Mutating a helical minibinder against UDP-glucose 4-epimerase

The starting design was a 94-residue minibinder that laid its first and third helices against a surface of UDP-glucose 4-epimerase made mostly of loops. All structures and binding outcomes described here were computed rather than measured.

Target sequence: MAYTRVDITENAEKALKELKLKHGSVIFHLSGGCCDGSSPMLLPKEDFYLDESDIFMGEIGGVKFYMNEAQFEYWKHTHLTIDITEGRGSSFSLEIPEGYRFVVKSRLLTKEEEHHFNK

Starting binder sequence: HPETPEERKKRKRRRRMRMVLKRMRKLKPKMRKLRRKLERMAGPEIVRQILEEGDEYDLSGFSPEFLAILREYRRASNEYMQLKDYYNRLKKKQ

Predicted starting complex, target first:
């Protein structure tokens, strides 16, 4: 059985496909502070310098997903699912002008997942 | 003479950097206003502890109004930190 750390819902993947057609190469990056209120940004890949503090979480819909070390400390025992919701935002994430925003749904890792990712 | 593709990329990146800074400058006073509201409701020491401890602080017993303001503060603070990170990454690509 293949283990994933991050997944995407069908609705979010449909939106991501359209955004990739419009904007070309993109990445997801989750940064910011702790706790509730964090959401990933979808950004043009050409704008984004990745460094040693960025942790690769996986690939969803053909798009690489990273988070910084601070976010990883809060999420390291969870599985993330990227969904989409209607709403307003003021961030520079590429989906915002389309009238929606990506959001994170989480659950705790199972014992099998925890063993696999956190050996 | 016409702008090269590389010159166009640099101009667009500089514009995005200015727009990101402009948004960050709007977020700072909003965060300060929200923090003052929280401090009036619970005192500055309690608010400091809540913000430093994050998810580890037990929020049971706080009013729905306090929690709504705290959520708004955390959203603004998270956006600010994300934009600061994005700005630095745009700057490094320059």
């Amino acid at each position: 059985m293949a283990y994933t750390r991050v997944d995407i819902t069908e609705n979010a993947e449909k939106a991501l496909k359209e955004l990739k057609l419009k904007h070309g190469s993109v990445i997801f990056h989750l940064s910011g502070g702790c706790c509730d209120g964090s959401s990933p940004m979808l950004l043009p890949k050409e704008d984004f310098y990745l460094d040693e503090s960025d942790i690769f979480m996986g690939e969803i819909g053909g798009v690489k997903f990273y988070m910084n070390e601070a976010q990883f400390e809060y999420w390291k025992h969870t599985h993330l699912t990227i969904d989409i919701t209607e709403g307003r935002g003021s961030s520079f994430s590429l989906e915002i002008p389309e009238g929606y925003r990506f959001v994170v749904k989480s659950r705790l890792l199972t014992k099998e997942e925890e063993h696999h990712f956190n050996k | 003479h016409p702008e090269t593709p590389e010159e166009r990329k640099k101009r667009k990146r500089r514009r995005r950097m200015r727009m990101v800074l402009k948004r960050m400058r709007k977020l700072k006073p909003k965060m300060r206003k929200l923090r003052r509201k929280l401090e009036r409701m619970a005192g500055p020491e309690i608010v400091r502890q809540i913000l430093e401890e994050g998810d580890e602080y037990d929020l049971s017993g706080f009013s729905p109004e306090f929690l709504a303001i705290l959520r708004e503060y955390r959203r603004a603070s998270n956006e600010y930190m994300q934009l600061k990170d994005y700005y630095n990454r745009l700057k490094k690509k320059q």

The binder's third helix ran from the target's glycine-rich loop, Ser31 to Ser39, across to its Asp47, Phe48 and Tyr49. The first helix lay beside the target's Phe92 and also reached its Asp47. This design served as the initial running best.

Trial 1 changed methionine 81 to asparagine in the binder's third helix, where the methionine lay against the target's Gly32 and Gly33. Computed binding stayed about the same, and the mutation was not kept. Asn81 touched only Gly32, which suggested that the contact with Gly33 contributed little.

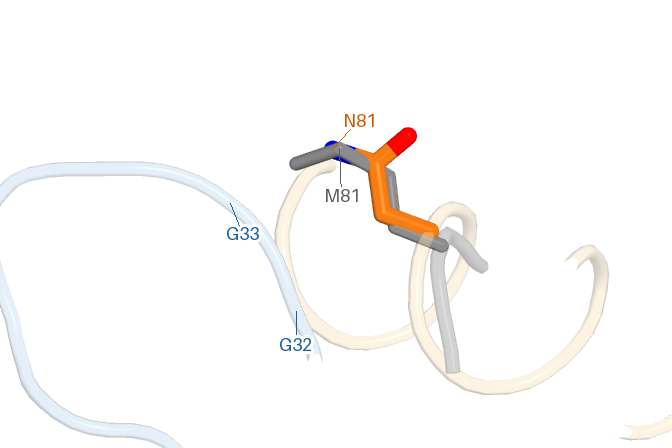
Methionine 81 to asparagine, with the old side chain in gray, the new one in orange and the target's Gly32 and Gly33 in blue. Dashes in these pictures mark polar contacts in a single prediction; the text follows the consensus of the predictions, so the two can differ.

Trial 2 combined arginine 16 to leucine with tyrosine 86 to glutamate. The arginine, in the first helix, formed a salt bridge with the target's Asp47, and the tyrosine, in the third, sat among the target's Leu43, Phe48 and Phe92. Computed binding went down sharply, and both mutations were discarded. The binder could no longer be placed reliably. Losing an ion pair and putting a charge among nonpolar side chains were both plausible causes, which this trial could not separate.

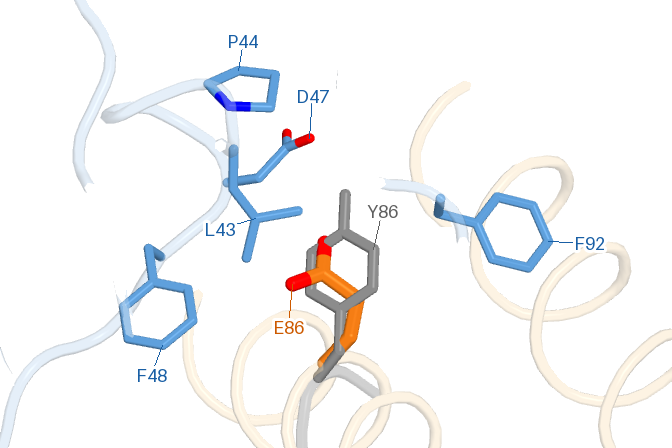
Tyrosine 86 to glutamate, overlaid on the earlier pose, with the target's Leu43, Phe48 and Phe92.

In trial 3, the mutations were aspartate 55 to threonine, in a binder loop touching the target's Cys35, and aspartate 85 to proline, in the third helix against the target's Ser31. Computed binding went down, so the starting design remained the running best. Thr55 made no lasting contact, and although Pro85 still met Ser31, the binder's Asn78 lost its hydrogen bond to the target's Gly33. Proline cannot donate a backbone hydrogen bond and may have disturbed the helix, though the loop mutation could also have been responsible.

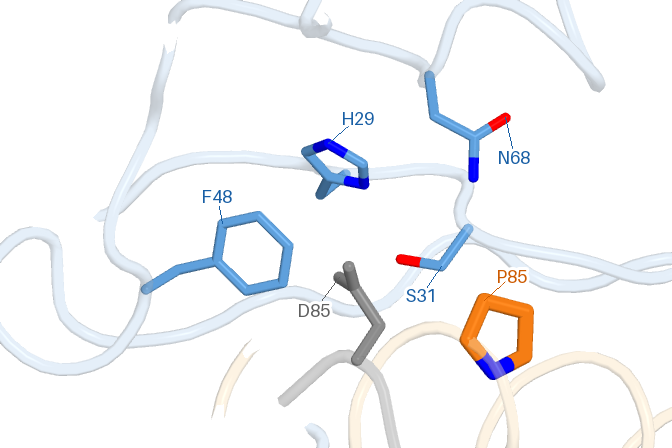
Aspartate 85 to proline, with the target's His29, Ser31, Phe48 and Asn68.

Trial 4 changed methionine 81 to lysine, again beside the target's Gly32 and Gly33. There was little change in computed binding, and methionine was retained. Lys81 touched only Gly32, while nearby hydrogen bonds rearranged. With nonpolar, neutral polar and charged side chains faring alike, this position appeared tolerant.

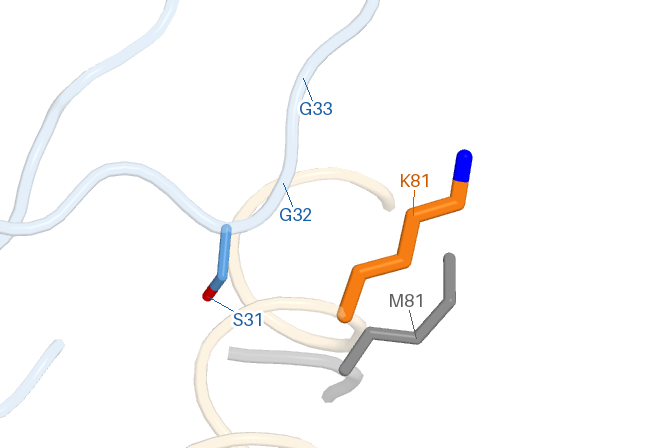
Methionine 81 to lysine, with the target's Ser31, Gly32 and Gly33.

Trial 5 paired methionine 19 to leucine with asparagine 88 to proline. The methionine, in the first helix, rested on the target's Phe92, whereas the asparagine, in the third, had no consistent partner on the target. Computed binding went up, and this variant became the running best. Leu19 still rested on Phe92, and Pro88 made no regular contact. Among other shifts, the binder's Arg74 reached the target's Cys34, and the binder's Asp55 bonded to the backbone of the target's Asp36. The less flexible leucine may have suited the aromatic ring, or proline may have adjusted the helix, but neither was tested alone.

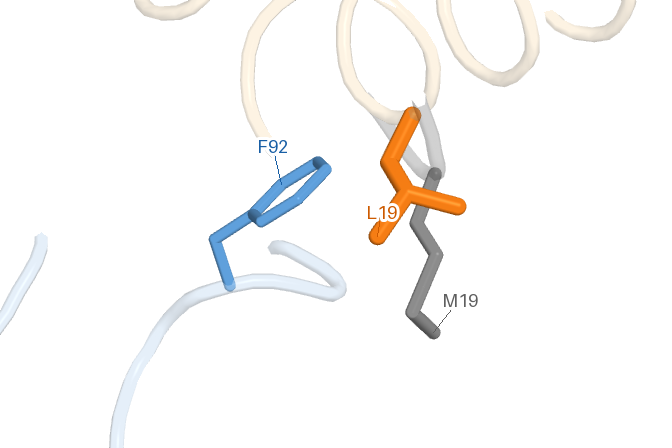
Methionine 19 to leucine, with the target's Phe92.

Trial 6 changed arginine 23 to glutamate and leucine 90 to methionine. From the first helix, the arginine hydrogen-bonded to the target's Ser91 and touched its Phe92; from the third, the leucine touched the target's Tyr49. Computed binding went down, and the pair was dropped. Glu23 stayed against Phe92 without the hydrogen bond, and Met90 only grazed the target's Asp47. The binder's Glu79 also lost a bond to Ser91, perhaps because a second negative charge nearby displaced it, although the methionine may have shared in the loss.

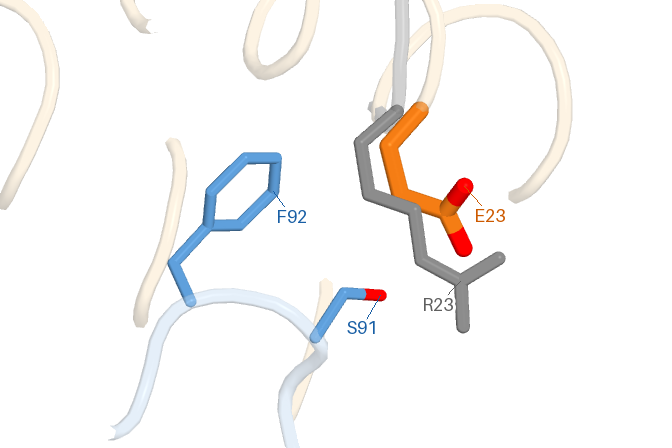
Arginine 23 to glutamate, with the target's Ser91 and Phe92.

Trial 7 combined arginine 23 to methionine with glutamate 79 to glutamine. Both original residues bonded to the target's Ser91, with the glutamate reaching from the third helix to its backbone and side chain. Computed binding went down a long way, leaving the running best unchanged. Met23 lay against the target's Ser90 and Phe92, and Gln79 bonded to the backbone of Ser90. Neither held Ser91, which suggested that the charged pair had helped anchor this target loop.

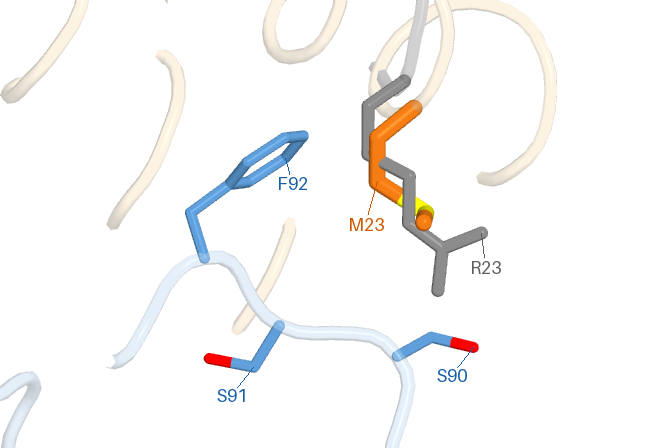
Arginine 23 to methionine, with the target's Ser90, Ser91 and Phe92.

Trial 8 changed lysine 12 to leucine and lysine 93 to leucine. Lys12, in the first helix, had no stable contact with the target, while Lys93, at the end of the third, touched the target's Tyr49. Computed binding went up, and both mutations were carried forward. Leu12 remained without a partner, but Leu93 lay across the target's Asp47, Phe48 and Tyr49. A nonpolar side chain probably suited this partly aromatic patch, although an indirect contribution from Leu12 could not be excluded.

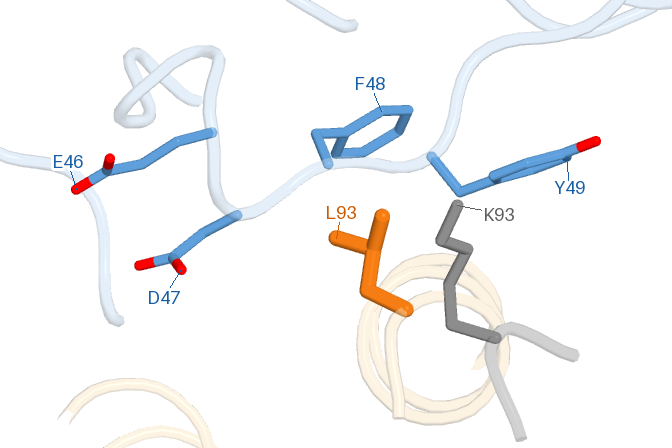
Lysine 93 to leucine, with the target's Glu46, Asp47, Phe48 and Tyr49.

Trial 9 made two mutations in the third helix, aspartate 85 to histidine and arginine 89 to leucine. The aspartate touched the target's Ser31. The arginine lay along the target's Phe48 and Tyr49, bonded to the Tyr49 backbone and formed a salt bridge with the target's Asp54. Computed binding went down steeply, and the variant was set aside. No dependable bound arrangement emerged. Leucine could not replace the arginine's polar interactions, a likely cause, though the histidine's part was unknown.

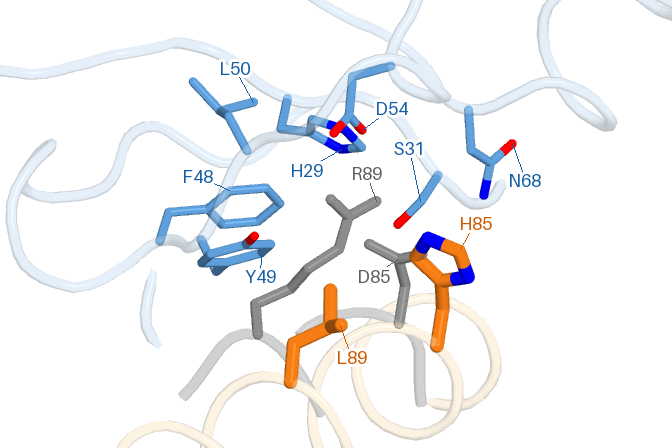
Arginine 89 to leucine and aspartate 85 to histidine, overlaid on the earlier pose, with the target's Ser31, Phe48, Tyr49 and Asp54.

Trial 10 changed only glutamine 82 to asparagine. This third-helix residue touched the target's Met41 and hydrogen-bonded to its Ser31 and Ser39. Computed binding went up, giving a new running best. Asn82 kept the Met41 contact and the backbone bonds to both serines, and added bonds to the target's Gly32 and Ser90. The binder's Asp85 also gained a bond to Ser31. Shorter by one methylene group, asparagine seemed to place the same amide where the loop could satisfy it more fully.

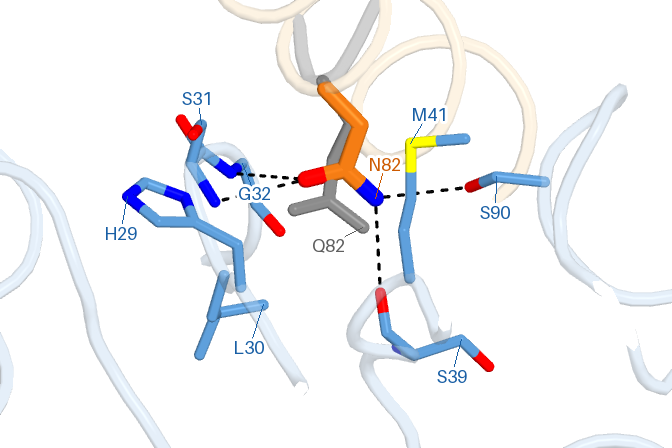
Glutamine 82 to asparagine, with the target's Ser31, Gly32, Ser39, Met41 and Ser90.

Trial 11 tested arginine 16 to leucine alone. In the running best, this arginine paired with the target's Asp47 and also touched its Phe92. Computed binding went down sharply, and arginine was retained. The variant had no reliable position on the target. This mutation was therefore damaging even with the binder's Tyr86 intact, probably because leucine could offer nonpolar contact but no charge to match Asp47.

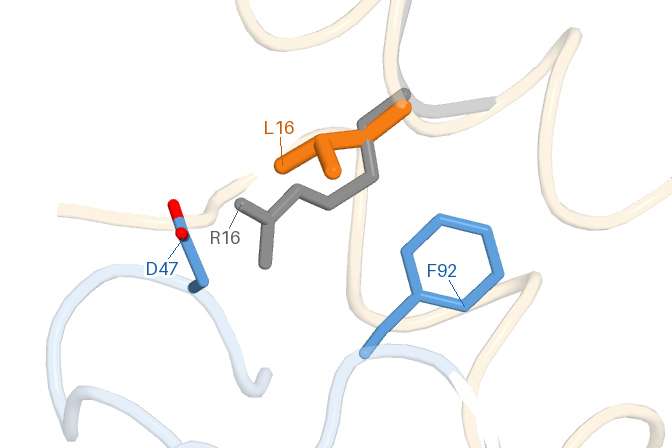
Arginine 16 to leucine, overlaid on the earlier pose, with the target's Asp47 and Phe92.

In trial 12, the mutation was leucine 19 to valine, at the first helix's contact with the target's Phe92. Computed binding went down, so leucine stayed. Val19 still touched the ring, but the binder's Arg23 and Asn82 lost their bonds to the target's Ser91 and Ser90, respectively. Valine is shorter and branches next to the backbone, so it may have altered how the helix met this loop.

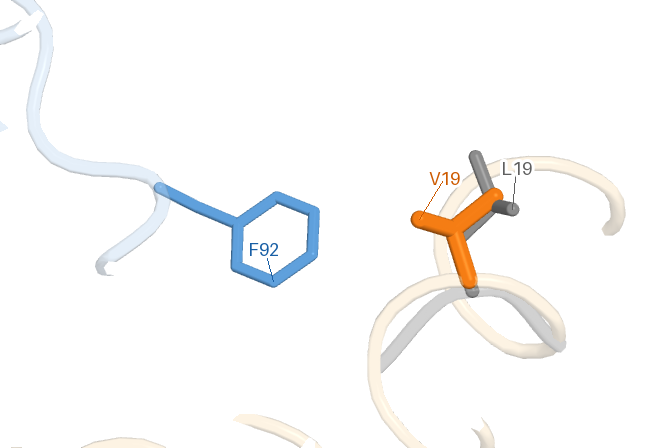
Leucine 19 to valine, with the target's Phe92.

Trial 13 combined asparagine 82 to aspartate with arginine 89 to glutamine. The asparagine bonded to the target's Ser31, Gly32, Ser39 and Ser90, and the arginine engaged its Phe48, Tyr49 and Asp54. Computed binding went down by a wide margin, and neither mutation was kept. Asp82 still touched the target's Met41 but bonded only to Gly32, while Gln89 retained only the Phe48 contact. Aspartate lacks the amide's hydrogen-bond donor and glutamine lacks arginine's charge, so either could have contributed.

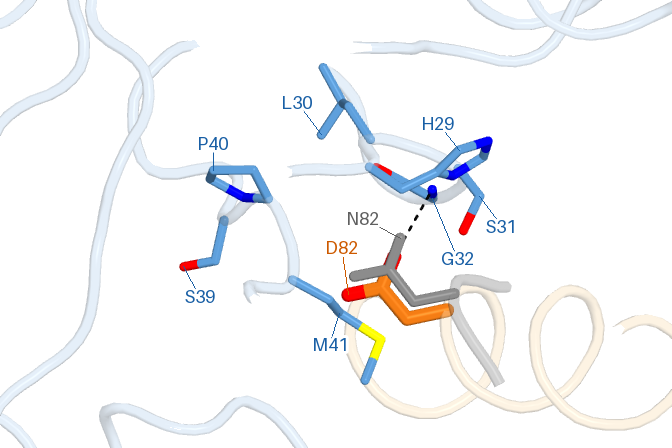
Asparagine 82 to aspartate, with the target's Ser31, Gly32, Ser39 and Met41.

Trial 14 changed leucine 19 to glutamate, beside the target's Phe92, and asparagine 82 to glutamine, where the binder bonded to the target's glycine-rich loop and Ser90. Computed binding went down, and the running best stood. Glu19 still met Phe92. Gln82 touched more of the loop but made no hydrogen bond to the target's Gly32 or Ser90. The result agreed with trial 10, and placing a carboxylate against an aromatic ring may have added a penalty.

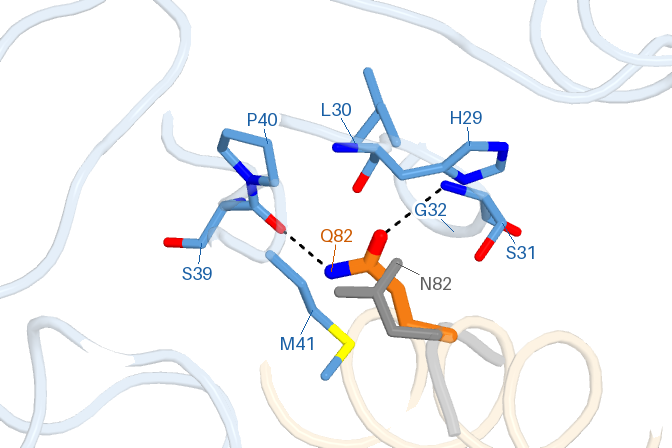
Asparagine 82 to glutamine, with the target's Ser31, Gly32, Ser39, Pro40 and Met41.

Trial 15 tested arginine 89 to leucine by itself, at the binder's contact with the target's Phe48, Tyr49 and Asp54. Computed binding went down steeply, and the mutation was rejected. As in trial 9, no trustworthy pose was found, now without the histidine mutation. A nonpolar side chain apparently was not enough here, despite the neighboring rings.

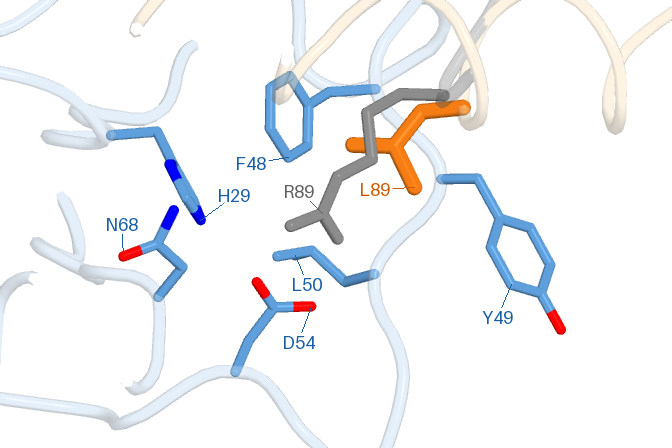
Arginine 89 to leucine, overlaid on the earlier pose, with the target's Phe48, Tyr49 and Asp54.

Trial 16 paired glutamate 53 to leucine with leucine 93 to histidine. The glutamate, in the second helix, only brushed the target's Tyr74, while the original leucine covered its Asp47, Phe48 and Tyr49. Computed binding went down, and the pair was not adopted. Leu53 remained just as peripheral, but His93 gave up the patch for a bond to the backbone of the target's Glu46. Lost nonpolar contact was the likelier explanation, though it was not isolated.

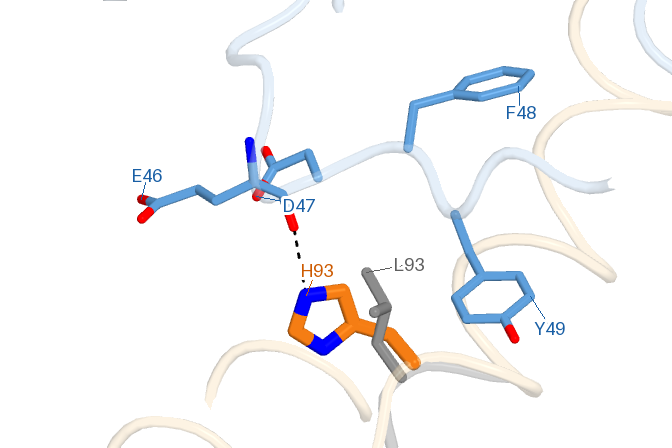
Leucine 93 to histidine, with the target's Glu46, Asp47, Phe48 and Tyr49.

Trial 17 changed arginine 23 to glutamate and leucine 93 to lysine. The arginine bonded to the target's Ser91 and lay near the like charge of the target's Arg88; the leucine covered the target's Asp47 to Tyr49. Computed binding went down, so both original residues stayed. Glu23 bonded to the target's Ser90 instead of Ser91, and Lys93 touched the target's Glu46 and Tyr49 but not Phe48. Any relief of charge repulsion seemed to be outweighed by contacts lost at one or both sites.

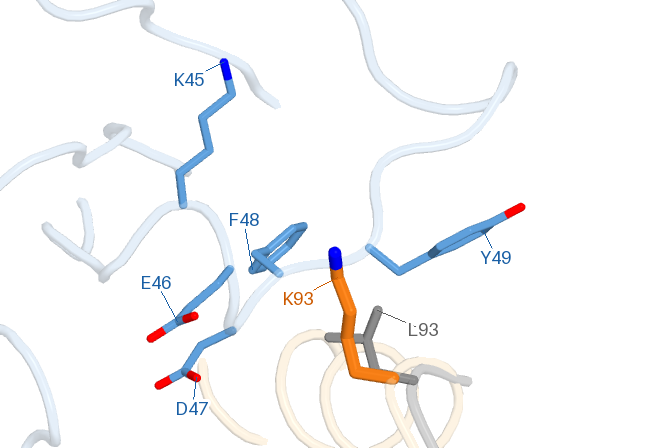
Leucine 93 to lysine, with the target's Glu46, Asp47, Phe48 and Tyr49.

Trial 18 combined aspartate 55 to asparagine with arginine 89 to lysine. The aspartate touched the target's Cys35 and bonded to the backbone of its similarly charged Asp36, while the arginine held the target's Phe48, Tyr49 and Asp54. Computed binding was essentially unchanged, and the running best was kept. Asn55 gained bonds to the target's Asp36 side chain and Ser106. Lys89 preserved the aromatic contacts and the Asp54 salt bridge and also reached the target's Asp51 and Ser53, while the binder's Arg13 lost a salt bridge to the target's Asp47. Lysine thus appeared able to stand in for arginine, at least alongside Asn55, but the added contacts brought no net gain.

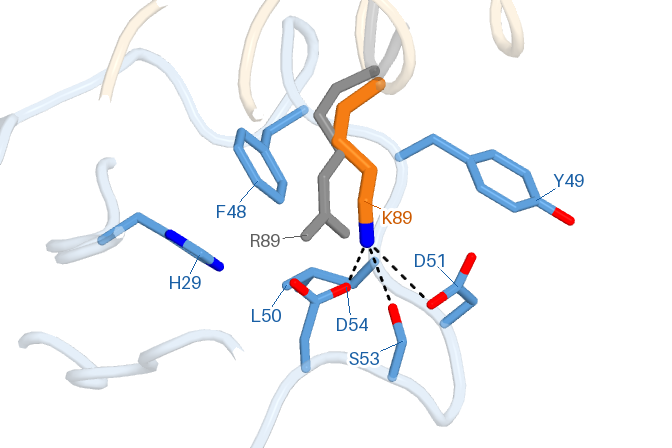
Arginine 89 to lysine, with the target's Phe48, Tyr49, Asp51, Ser53 and Asp54.

The best design overall came from trial 10, with computed binding far above that of the start. It carried lysine 12 to leucine, methionine 19 to leucine, glutamine 82 to asparagine, asparagine 88 to proline and lysine 93 to leucine.

Final binder sequence: HPETPEERKKRLRRRRMRLVLKRMRKLKPKMRKLRRKLERMAGPEIVRQILEEGDEYDLSGFSPEFLAILREYRRASNEYMNLKDYYPRLKKLQ

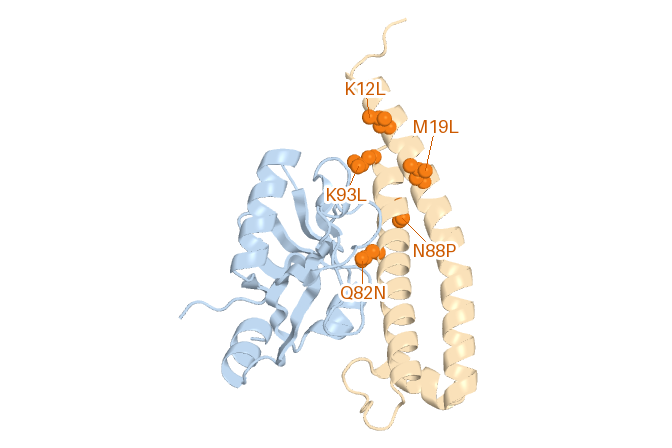
The whole final complex, with the target in pale blue, the binder in pale orange and the side chains that differ from the start as orange spheres.

Against this target, the predictions favored long, positively charged side chains at binder positions 16 and 89, each pairing with a target aspartate (Asp47 and Asp54, respectively) while lying against an aromatic ring. They favored a short amide, asparagine, at binder position 82 to bond with the backbone of the glycine-rich loop. Leucine was preferred at binder position 19, against the target's Phe92, and probably at position 93, against its Phe48 and Tyr49. Paired mutations also supported keeping the binder's Arg23 and Glu79 on the target's Ser91. The binder's Tyr86 suited its nonpolar surroundings but was never tested alone, and position 81 accepted both replacements tried.

The predictions most clearly disfavored leucine at binder positions 16 and 89 and, less severely, valine at 19. On the weaker evidence of paired mutations, they also argued against acidic side chains at binder positions 19, 23 and 82, proline at 85, and histidine or lysine at 93.